Designing a minibinder against a Regulator of ribonuclease activity B domain-containing protein

A tryptophan near the end of the target chain is the landmark of this site, which spans several strands rich in acidic residues and a neighbouring helix. The target is a Regulator of ribonuclease activity B domain-containing protein from Paracoccaceae, and the binder is a helical miniprotein of 94 residues. All structures and binding changes here are computed, with nothing measured in the lab.

Target sequence: MSDWDYEHQKAVTALTLKQIAEEGDLDEAVEVTLDLEFLPGDGADAEACAKALTSFGYEVEVQEDGMISASIGGVPLTLDGVWTQEERATKIALTRGYTPDGWGFWEP

Starting design: LSEEELEKFKQRGDANLLGLVKLAFPDDPEMVAELLEYIKEGREEAMRAAREEARREAGGGEVSEKLLKRYMKKYFRELRVRVRERIAAALAAR

In silico complex, binder last:
Amino acid sequence: MSDWDYEHQKAVTALTLKQIAEEGDLDEAVEVTLDLEFLPGDGADAEACAKALTSFGYEVEVQEDGMISASIGGVPLTLDGVWTQEERATKIALTRGYTPDGWGFWEP
Amino acid sequence: LSEEELEKFKQRGDANLLGLVKLAFPDDPEMVAELLEYIKEGREEAMRAAREEARREAGGGEVSEKLLKRYMKKYFRELRVRVRERIAAALAAR
Repeated sequence: MSDWDYEHQKAVTALTLKQIAEEGDLDEAVEVTLDLEFLPGDGADAEACAKALTSFGYEVEVQEDGMISASIGGVPLTLDGVWTQEERATKIALTRGYTPDGWGFWEP
Repeated sequence: LSEEELEKFKQRGDANLLGLVKLAFPDDPEMVAELLEYIKEGREEAMRAAREEARREAGGGEVSEKLLKRYMKKYFRELRVRVRERIAAALAAR
């Protein structure tokens, strides 16, 4: 069983989407390009993490400071849409020594 | 990238900070409102700074999407740190 608190992470995402909906600028059906950010921890293996994320369909960039960004388009801006990507990428990253550091998105 | 495209690139960097603030202060709507405004202003400043630095590095040439993305990631990373520190300070003051 992973020690990572997925319930907390999911709760943060749900509240973010609620706040965005309350702002009223975007339709709930909108699809976005989602950017997921990961920080290196002890034993981080950037090449392994980037390769694994790429194999799952993410466009991956390893930054000069050691961060990894994983991007994927066509994501519905809903809890199911965002959490599906967030949970999958987080599981991959944790096994390669990376931890989630947030996410953002591009409007179409 | 044109000047118009630069202004539209990446509008909601670090969106997850919104939920983090709301979860940290569930009984304090005034603190949440203050921190949400802090994040909004910080995001706008981060994008301006990223555009400025990308233009400087391009030296009057065309700013590539890759160059802009690099500076956007830098400044959004710094914003995440500042917001998390601000949340921690507010919680510690209780």

Each mutant is made from, and compared with, the best design so far. Edits are always in the binder, and target residues are marked as such.

1. Problem: K10Q/R12I changes a binder loop, where K10 grazes target W106 and R12 forms a salt bridge with target E23 while lying against F105. How does the mutant fare? Solution: It is a much poorer predicted binder. Q10 makes only glancing contacts. I12 keeps the packing and backbone hydrogen bond with target F105 but loses the salt bridge, a likely cost.

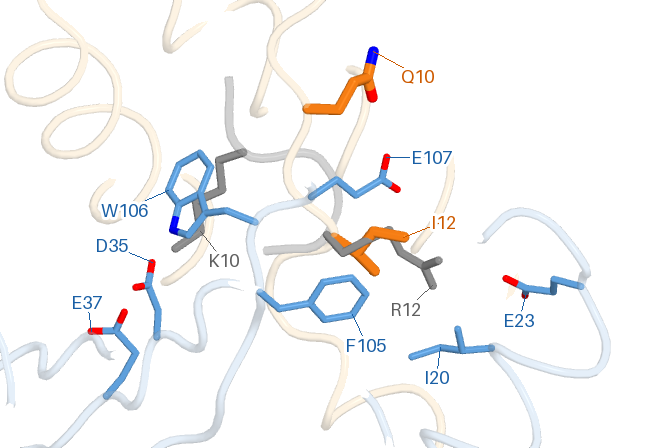
R12I and K10Q near target E23, F105 and W106, with old side chains gray, new ones orange and target residues blue. These views use one predicted model apiece and draw its polar contacts as dashes; the text goes by what most predictions agree on, which may be fewer bonds.

2. Problem: G19 in helix 2 makes a backbone hydrogen bond to target T16, and L36 in helix 3 rests on target Q19. What does G19R/L36F do? Solution: It is predicted to impair binding severely. The binder cannot be placed reliably, so no new contacts can be read. Arginine may not fit where glycine lies so close to the target helix.

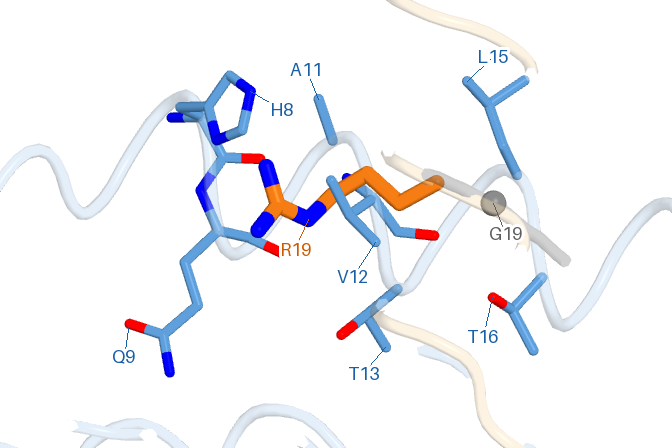
G19R, laid onto the earlier design's pose, near target V12, L15 and T16.

3. Problem: K10 grazes target W106, while N16 in helix 2 contacts target T16, G102 and W103. What follows from K10N/N16H? Solution: This is a better predicted binder, and both edits are carried forward. N10 hydrogen bonds to target E107 through backbone and side chain. H16 keeps the old contacts and also reaches target V12. Either a better anchored loop or the added packing could be responsible.

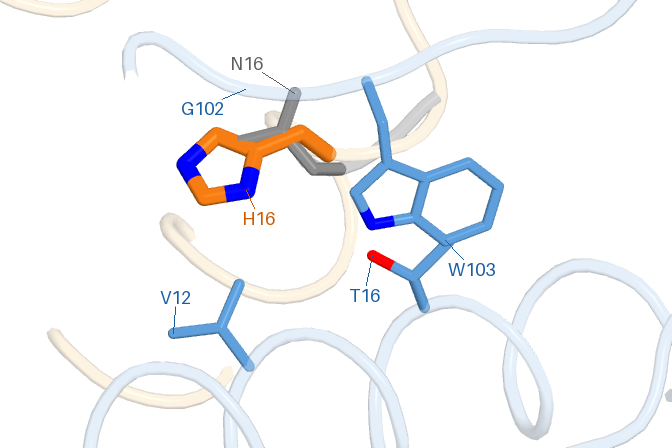
N16H among target V12, T16, G102 and W103.

4. Problem: N10 hydrogen bonds to target E107, and R84 in helix 4 forms a salt bridge with target D101. How does N10E/R84M compare? Solution: The pair is predicted to be harmful. E10 keeps the backbone bond but sets a negative charge beside target E107, and M84 has no lasting contact. R12 also trades target E23 for E107 as its salt bridge partner. Charge repulsion plausibly contributes.

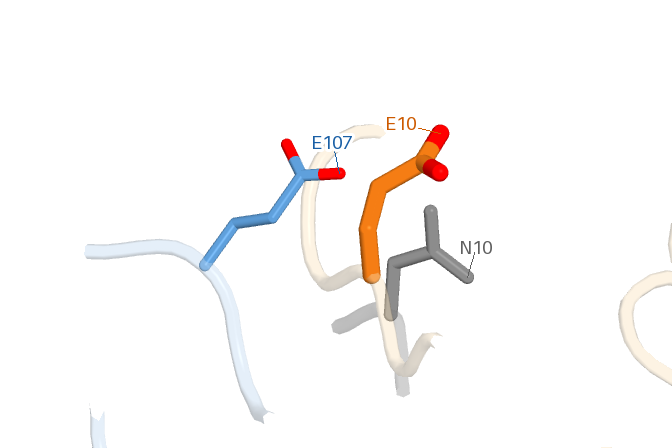
N10E beside target E107.

5. Problem: R12 pairs with target E23 and lies against F105 and E107, while K69 in helix 4 leans on target W106. What about R12I/K69Y? Solution: Predicted binding is greatly impaired. Y69 adds a hydrogen bond to target W106, but I12 retains only target F105. Since R12I also appears in mutant 1, suspicion falls on the missing arginine.

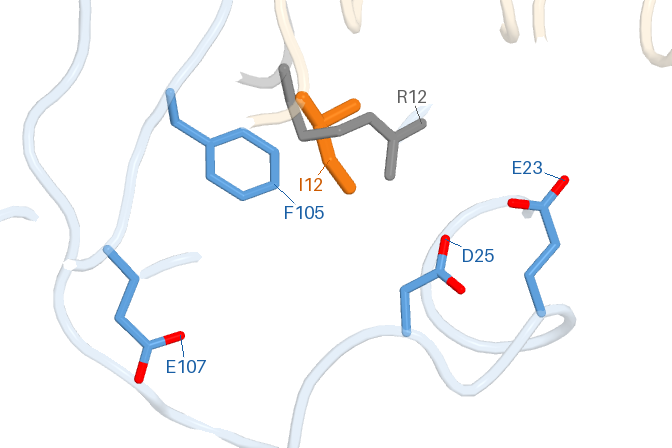
R12I near target E23, F105 and E107.

6. Problem: R12Y/L36Y replaces the same arginine, along with a leucine that now only brushes target Q19. What happens? Solution: The mutant is a far poorer predicted binder. Y12 lies against target I20 and F105, and Y36 against target Q19. However, the salt bridge to target E23 is gone and N10 lets go of target E107, losses that seem to outweigh the new packing.

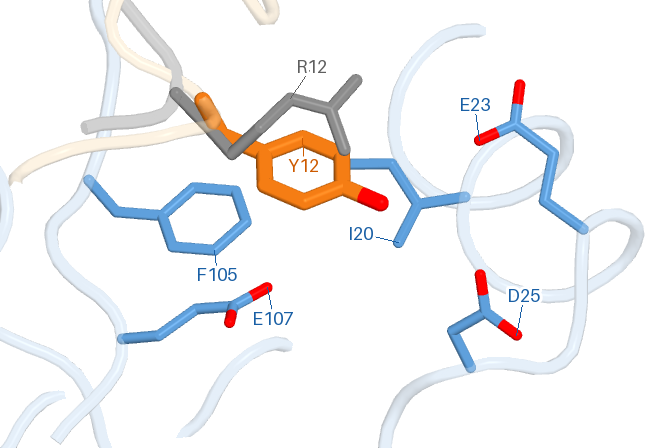
R12Y near target I20, E23 and F105.

7. Problem: R12 contacts target E23, F105 and E107, and R77 in helix 4 pairs with target D65 and rests on M67. What is the effect of R12W/R77K? Solution: It is predicted to impair binding. W12 touches target I20 and F105 and hydrogen bonds to E107. K77 keeps both partners and adds target Q63, so the charge lost at position 12 is the likelier cause.

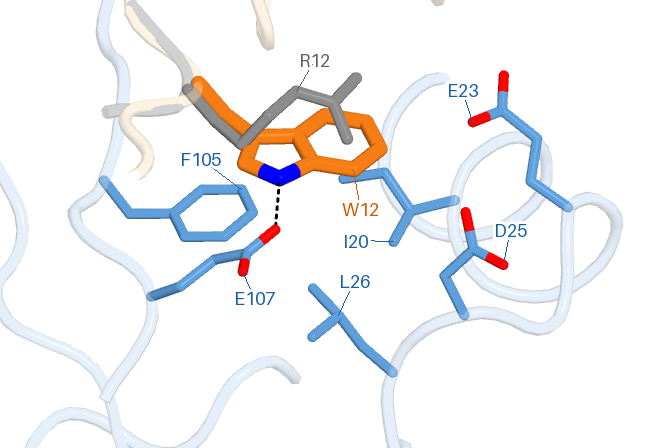
R12W near target I20, E23, F105 and E107.

8. Problem: N10 bonds to target E107, and R12 to target E23 and F105. How does N10F/R12K fare? Solution: It is a poorer predicted binder. K12 keeps target F105 and forms salt bridges with target E23 and D25, but F10 only skims target W106 and E107. The hydrogen bonds lost at position 10 may explain this, though lysine could also be an imperfect substitute.

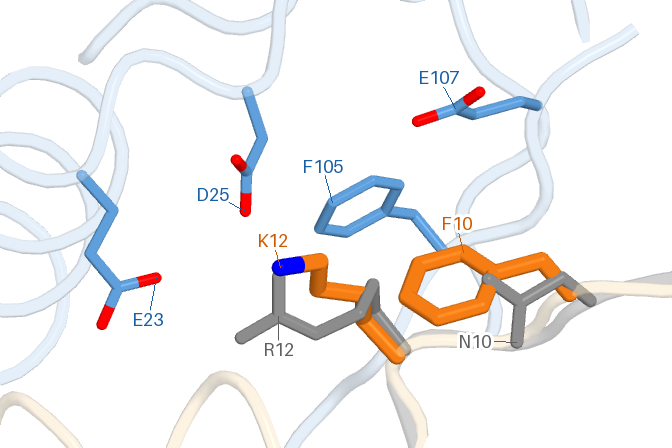
R12K and N10F near target E23, D25, F105 and E107.

9. Problem: K22 in helix 2 lies along target L15, hydrogen bonds to Q19 and pairs with E22, while the binder's R84 pairs with target D101. What does K22L/R84M do? Solution: The edits are predicted to be harmful. L22 preserves only the packing on target L15 and Q19, and M84 finds no stable partner. Giving up these polar bonds probably hurts, with each edit's share unknown.

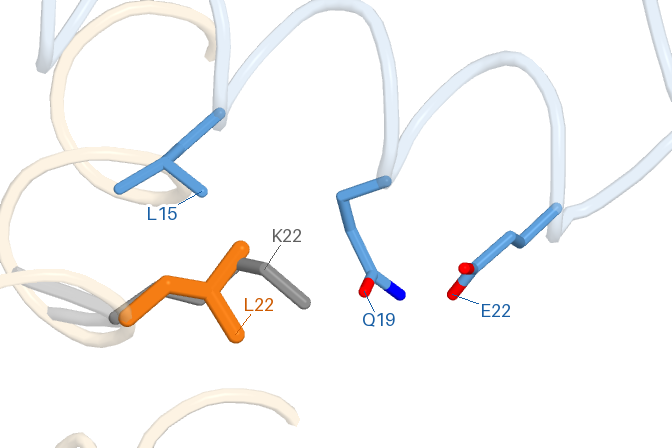
K22L beside target L15, Q19 and E22.

10. Problem: R12 engages target E23, F105 and E107, and L20 in helix 2 touches target V12. What comes of R12F/L20F? Solution: A poorer predicted binder results. F20 adds target H8, while F12 holds only target F105. An uncharged ring again seems unable to replace arginine among these acidic neighbours.

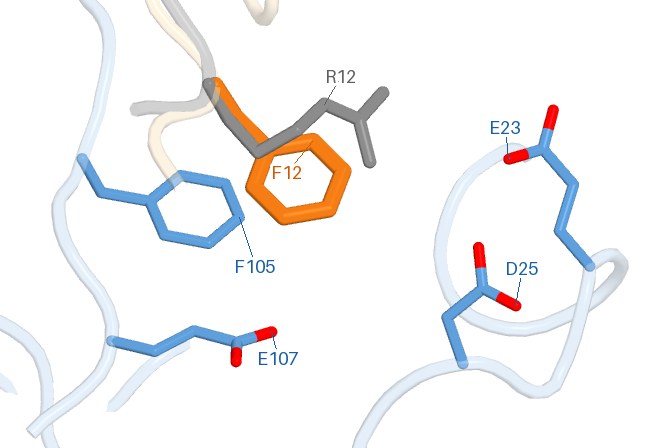
R12F near target E23, D25, F105 and E107.

11. Problem: N10 bonds to target E107, and its loop neighbour Q11 hydrogen bonds to target D35 and touches W106. How does N10R/Q11F compare? Solution: It is predicted to improve binding, and both edits join H16 in the best design so far. R10 keeps the backbone bond to target E107, and both R10 and R12 now form salt bridges with that glutamate. F11 nestles against target D35, F105 and W106. Charge pairing and aromatic packing may both help.

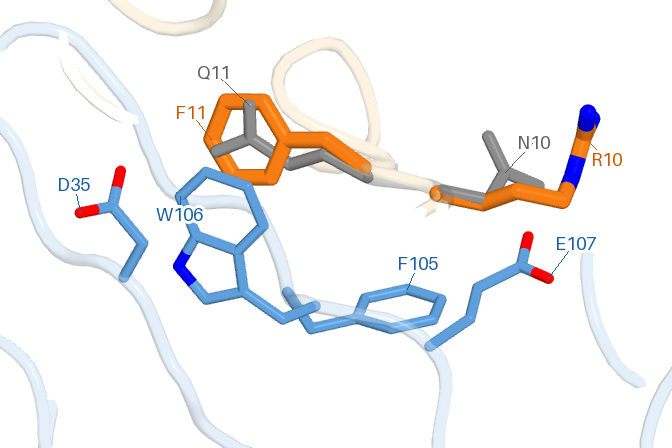
N10R and Q11F against target D35, F105, W106 and E107.

12. Problem: G19 bonds through its backbone to target T16, while R80 in helix 4 touches target E37 and holds D101 by a salt bridge and a hydrogen bond. What about G19F/R80N? Solution: This pair is predicted to be very harmful. The binder shifts, F19 meets target H8 and V12 instead of T16, and N80 makes no consistent contact. Crowding at position 19 and the loss of arginine are both plausible causes.

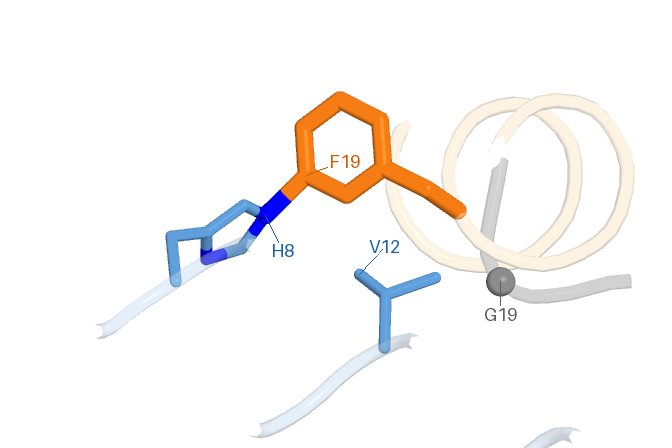
G19F near target H8 and V12, with the old binder laid onto the new pose.

13. Problem: H16 contacts target Q9, V12, T16, G102 and W103, and R84 pairs with target D101. What does H16E/R84K change? Solution: It is predicted to be harmless but no gain, and is not kept. E16 loses target V12 and sits near the like charge of target E86, yet its backbone bonds persist, as does the salt bridge from K84. Those preserved bonds may be enough.

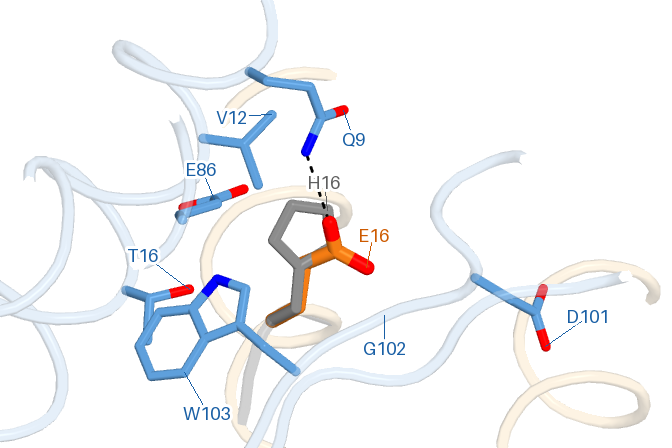
H16E among target Q9, T16, E86 and W103.

14. Problem: L23 in helix 2 touches target H8 and L15, and R77 contacts target D65 and M67. How does L23M/R77K fare? Solution: Predicted binding is about the same, so neither edit is adopted. M23 additionally reaches target A11 and V12, and K77 maintains the salt bridge to target D65. Both edits conserve side chain character, which probably explains the tolerance.

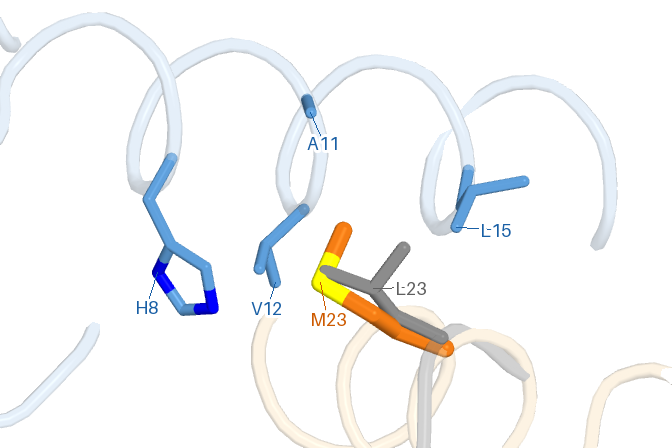
L23M against target H8, A11, V12 and L15.

15. Problem: L36 rests on target Q19, and R80 engages target E37 and D101. What follows from L36R/R80Q? Solution: The mutant is a poorer predicted binder. R36 gains a hydrogen bond to target Q19 and a salt bridge with E22, but Q80 scarcely reaches target D101. Together with mutant 12, this suggests that R80 is hard to replace.

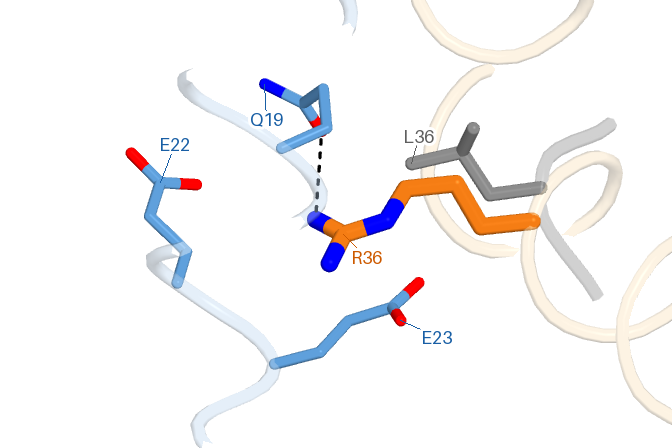
L36R near target Q19, E22 and E23.

16. Problem: L36 touches target Q19, while K73 in helix 4 pairs with target E61 and contacts S69 and W106. What is the effect of L36G/K73Y? Solution: It is predicted to impair binding. G36 loses touch with the target. Y73 spreads over the target strands and hydrogen bonds to their D35 and S71, but forfeits the salt bridge. That loss, or glycine loosening helix 3, could be the reason.

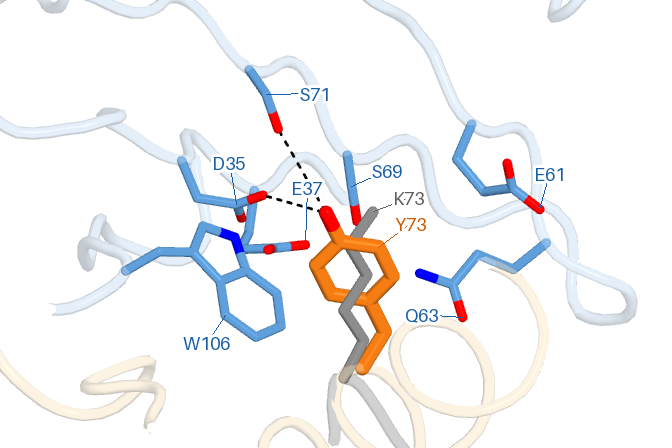
K73Y over target D35, E61, S69, S71 and W106.

17. Problem: F11 lies against target D35, F105 and W106, and R77 contacts target D65 and M67. How does F11W/R77Q compare? Solution: These edits are predicted to be harmful. W11 keeps the packing, reaches target E37 and hydrogen bonds to D35. Q77 loses the salt bridge to target D65, and H16 loses target Q9 and V12. The missing charge may matter, or the larger ring may unsettle the fit.

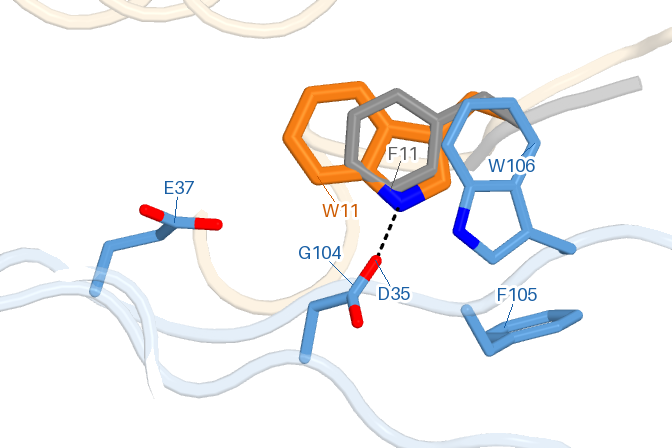
F11W against target D35, E37, F105 and W106.

18. Problem: H16 bonds to target Q9, T16 and W103 and touches V12 and G102, while the binder's R84 pairs with target D101. What does H16F/R84Q do? Solution: The pair is predicted to be harmless, with no advantage, and is left out. F16 retains every contact except the bond to target Q9, while Q84 only grazes target D101. That salt bridge appears dispensable, unless F16 offsets its loss.

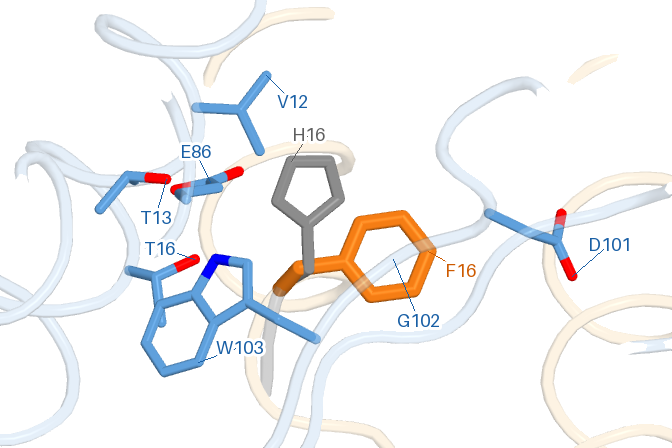
H16F among target V12, T16, G102 and W103.

The best design overall is mutant 11. It carries K10R/Q11F/N16H relative to the start and is a far better predicted binder, with a confidently modelled interface.

Final design: LSEEELEKFRFRGDAHLLGLVKLAFPDDPEMVAELLEYIKEGREEAMRAAREEARREAGGGEVSEKLLKRYMKKYFRELRVRVRERIAAALAAR

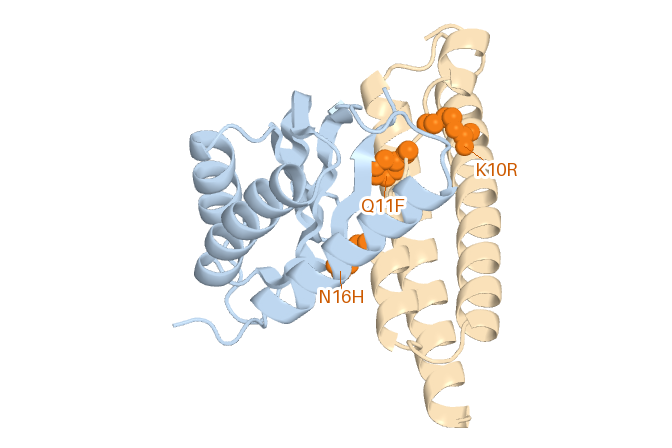
The whole final complex, with the target pale blue, the binder pale orange and the side chains that differ from the start as orange spheres.

Because the edits come in pairs, the needs of single positions are inferences. The predictions favor a positively charged loop whose backbone hydrogen bonds to target F105 and E107. Arginine at binder position 10 pairs with target E107, phenylalanine at 11 covers target F105 and W106, and arginine at 12 bridges to target E23 and E107. Every mutant that replaces R12 is a poorer predicted binder.

In binder helix 2, the predictions favor glycine at 19, close to target T16, and lysine at 22, opposite target E22. Position 16 accepts histidine, glutamate or phenylalanine with its backbone bonds intact, and 23 accepts leucine or methionine. No tested mutant improves on leucine at 36 in helix 3. Helix 4 appears best with positive side chains at 73, 77 and 80, facing target E61, D65 and D101 respectively, while 84 seems less demanding.

The predictions argue against bulk at binder position 19, an acidic residue beside target E107, and trading the main salt bridges for extra packing.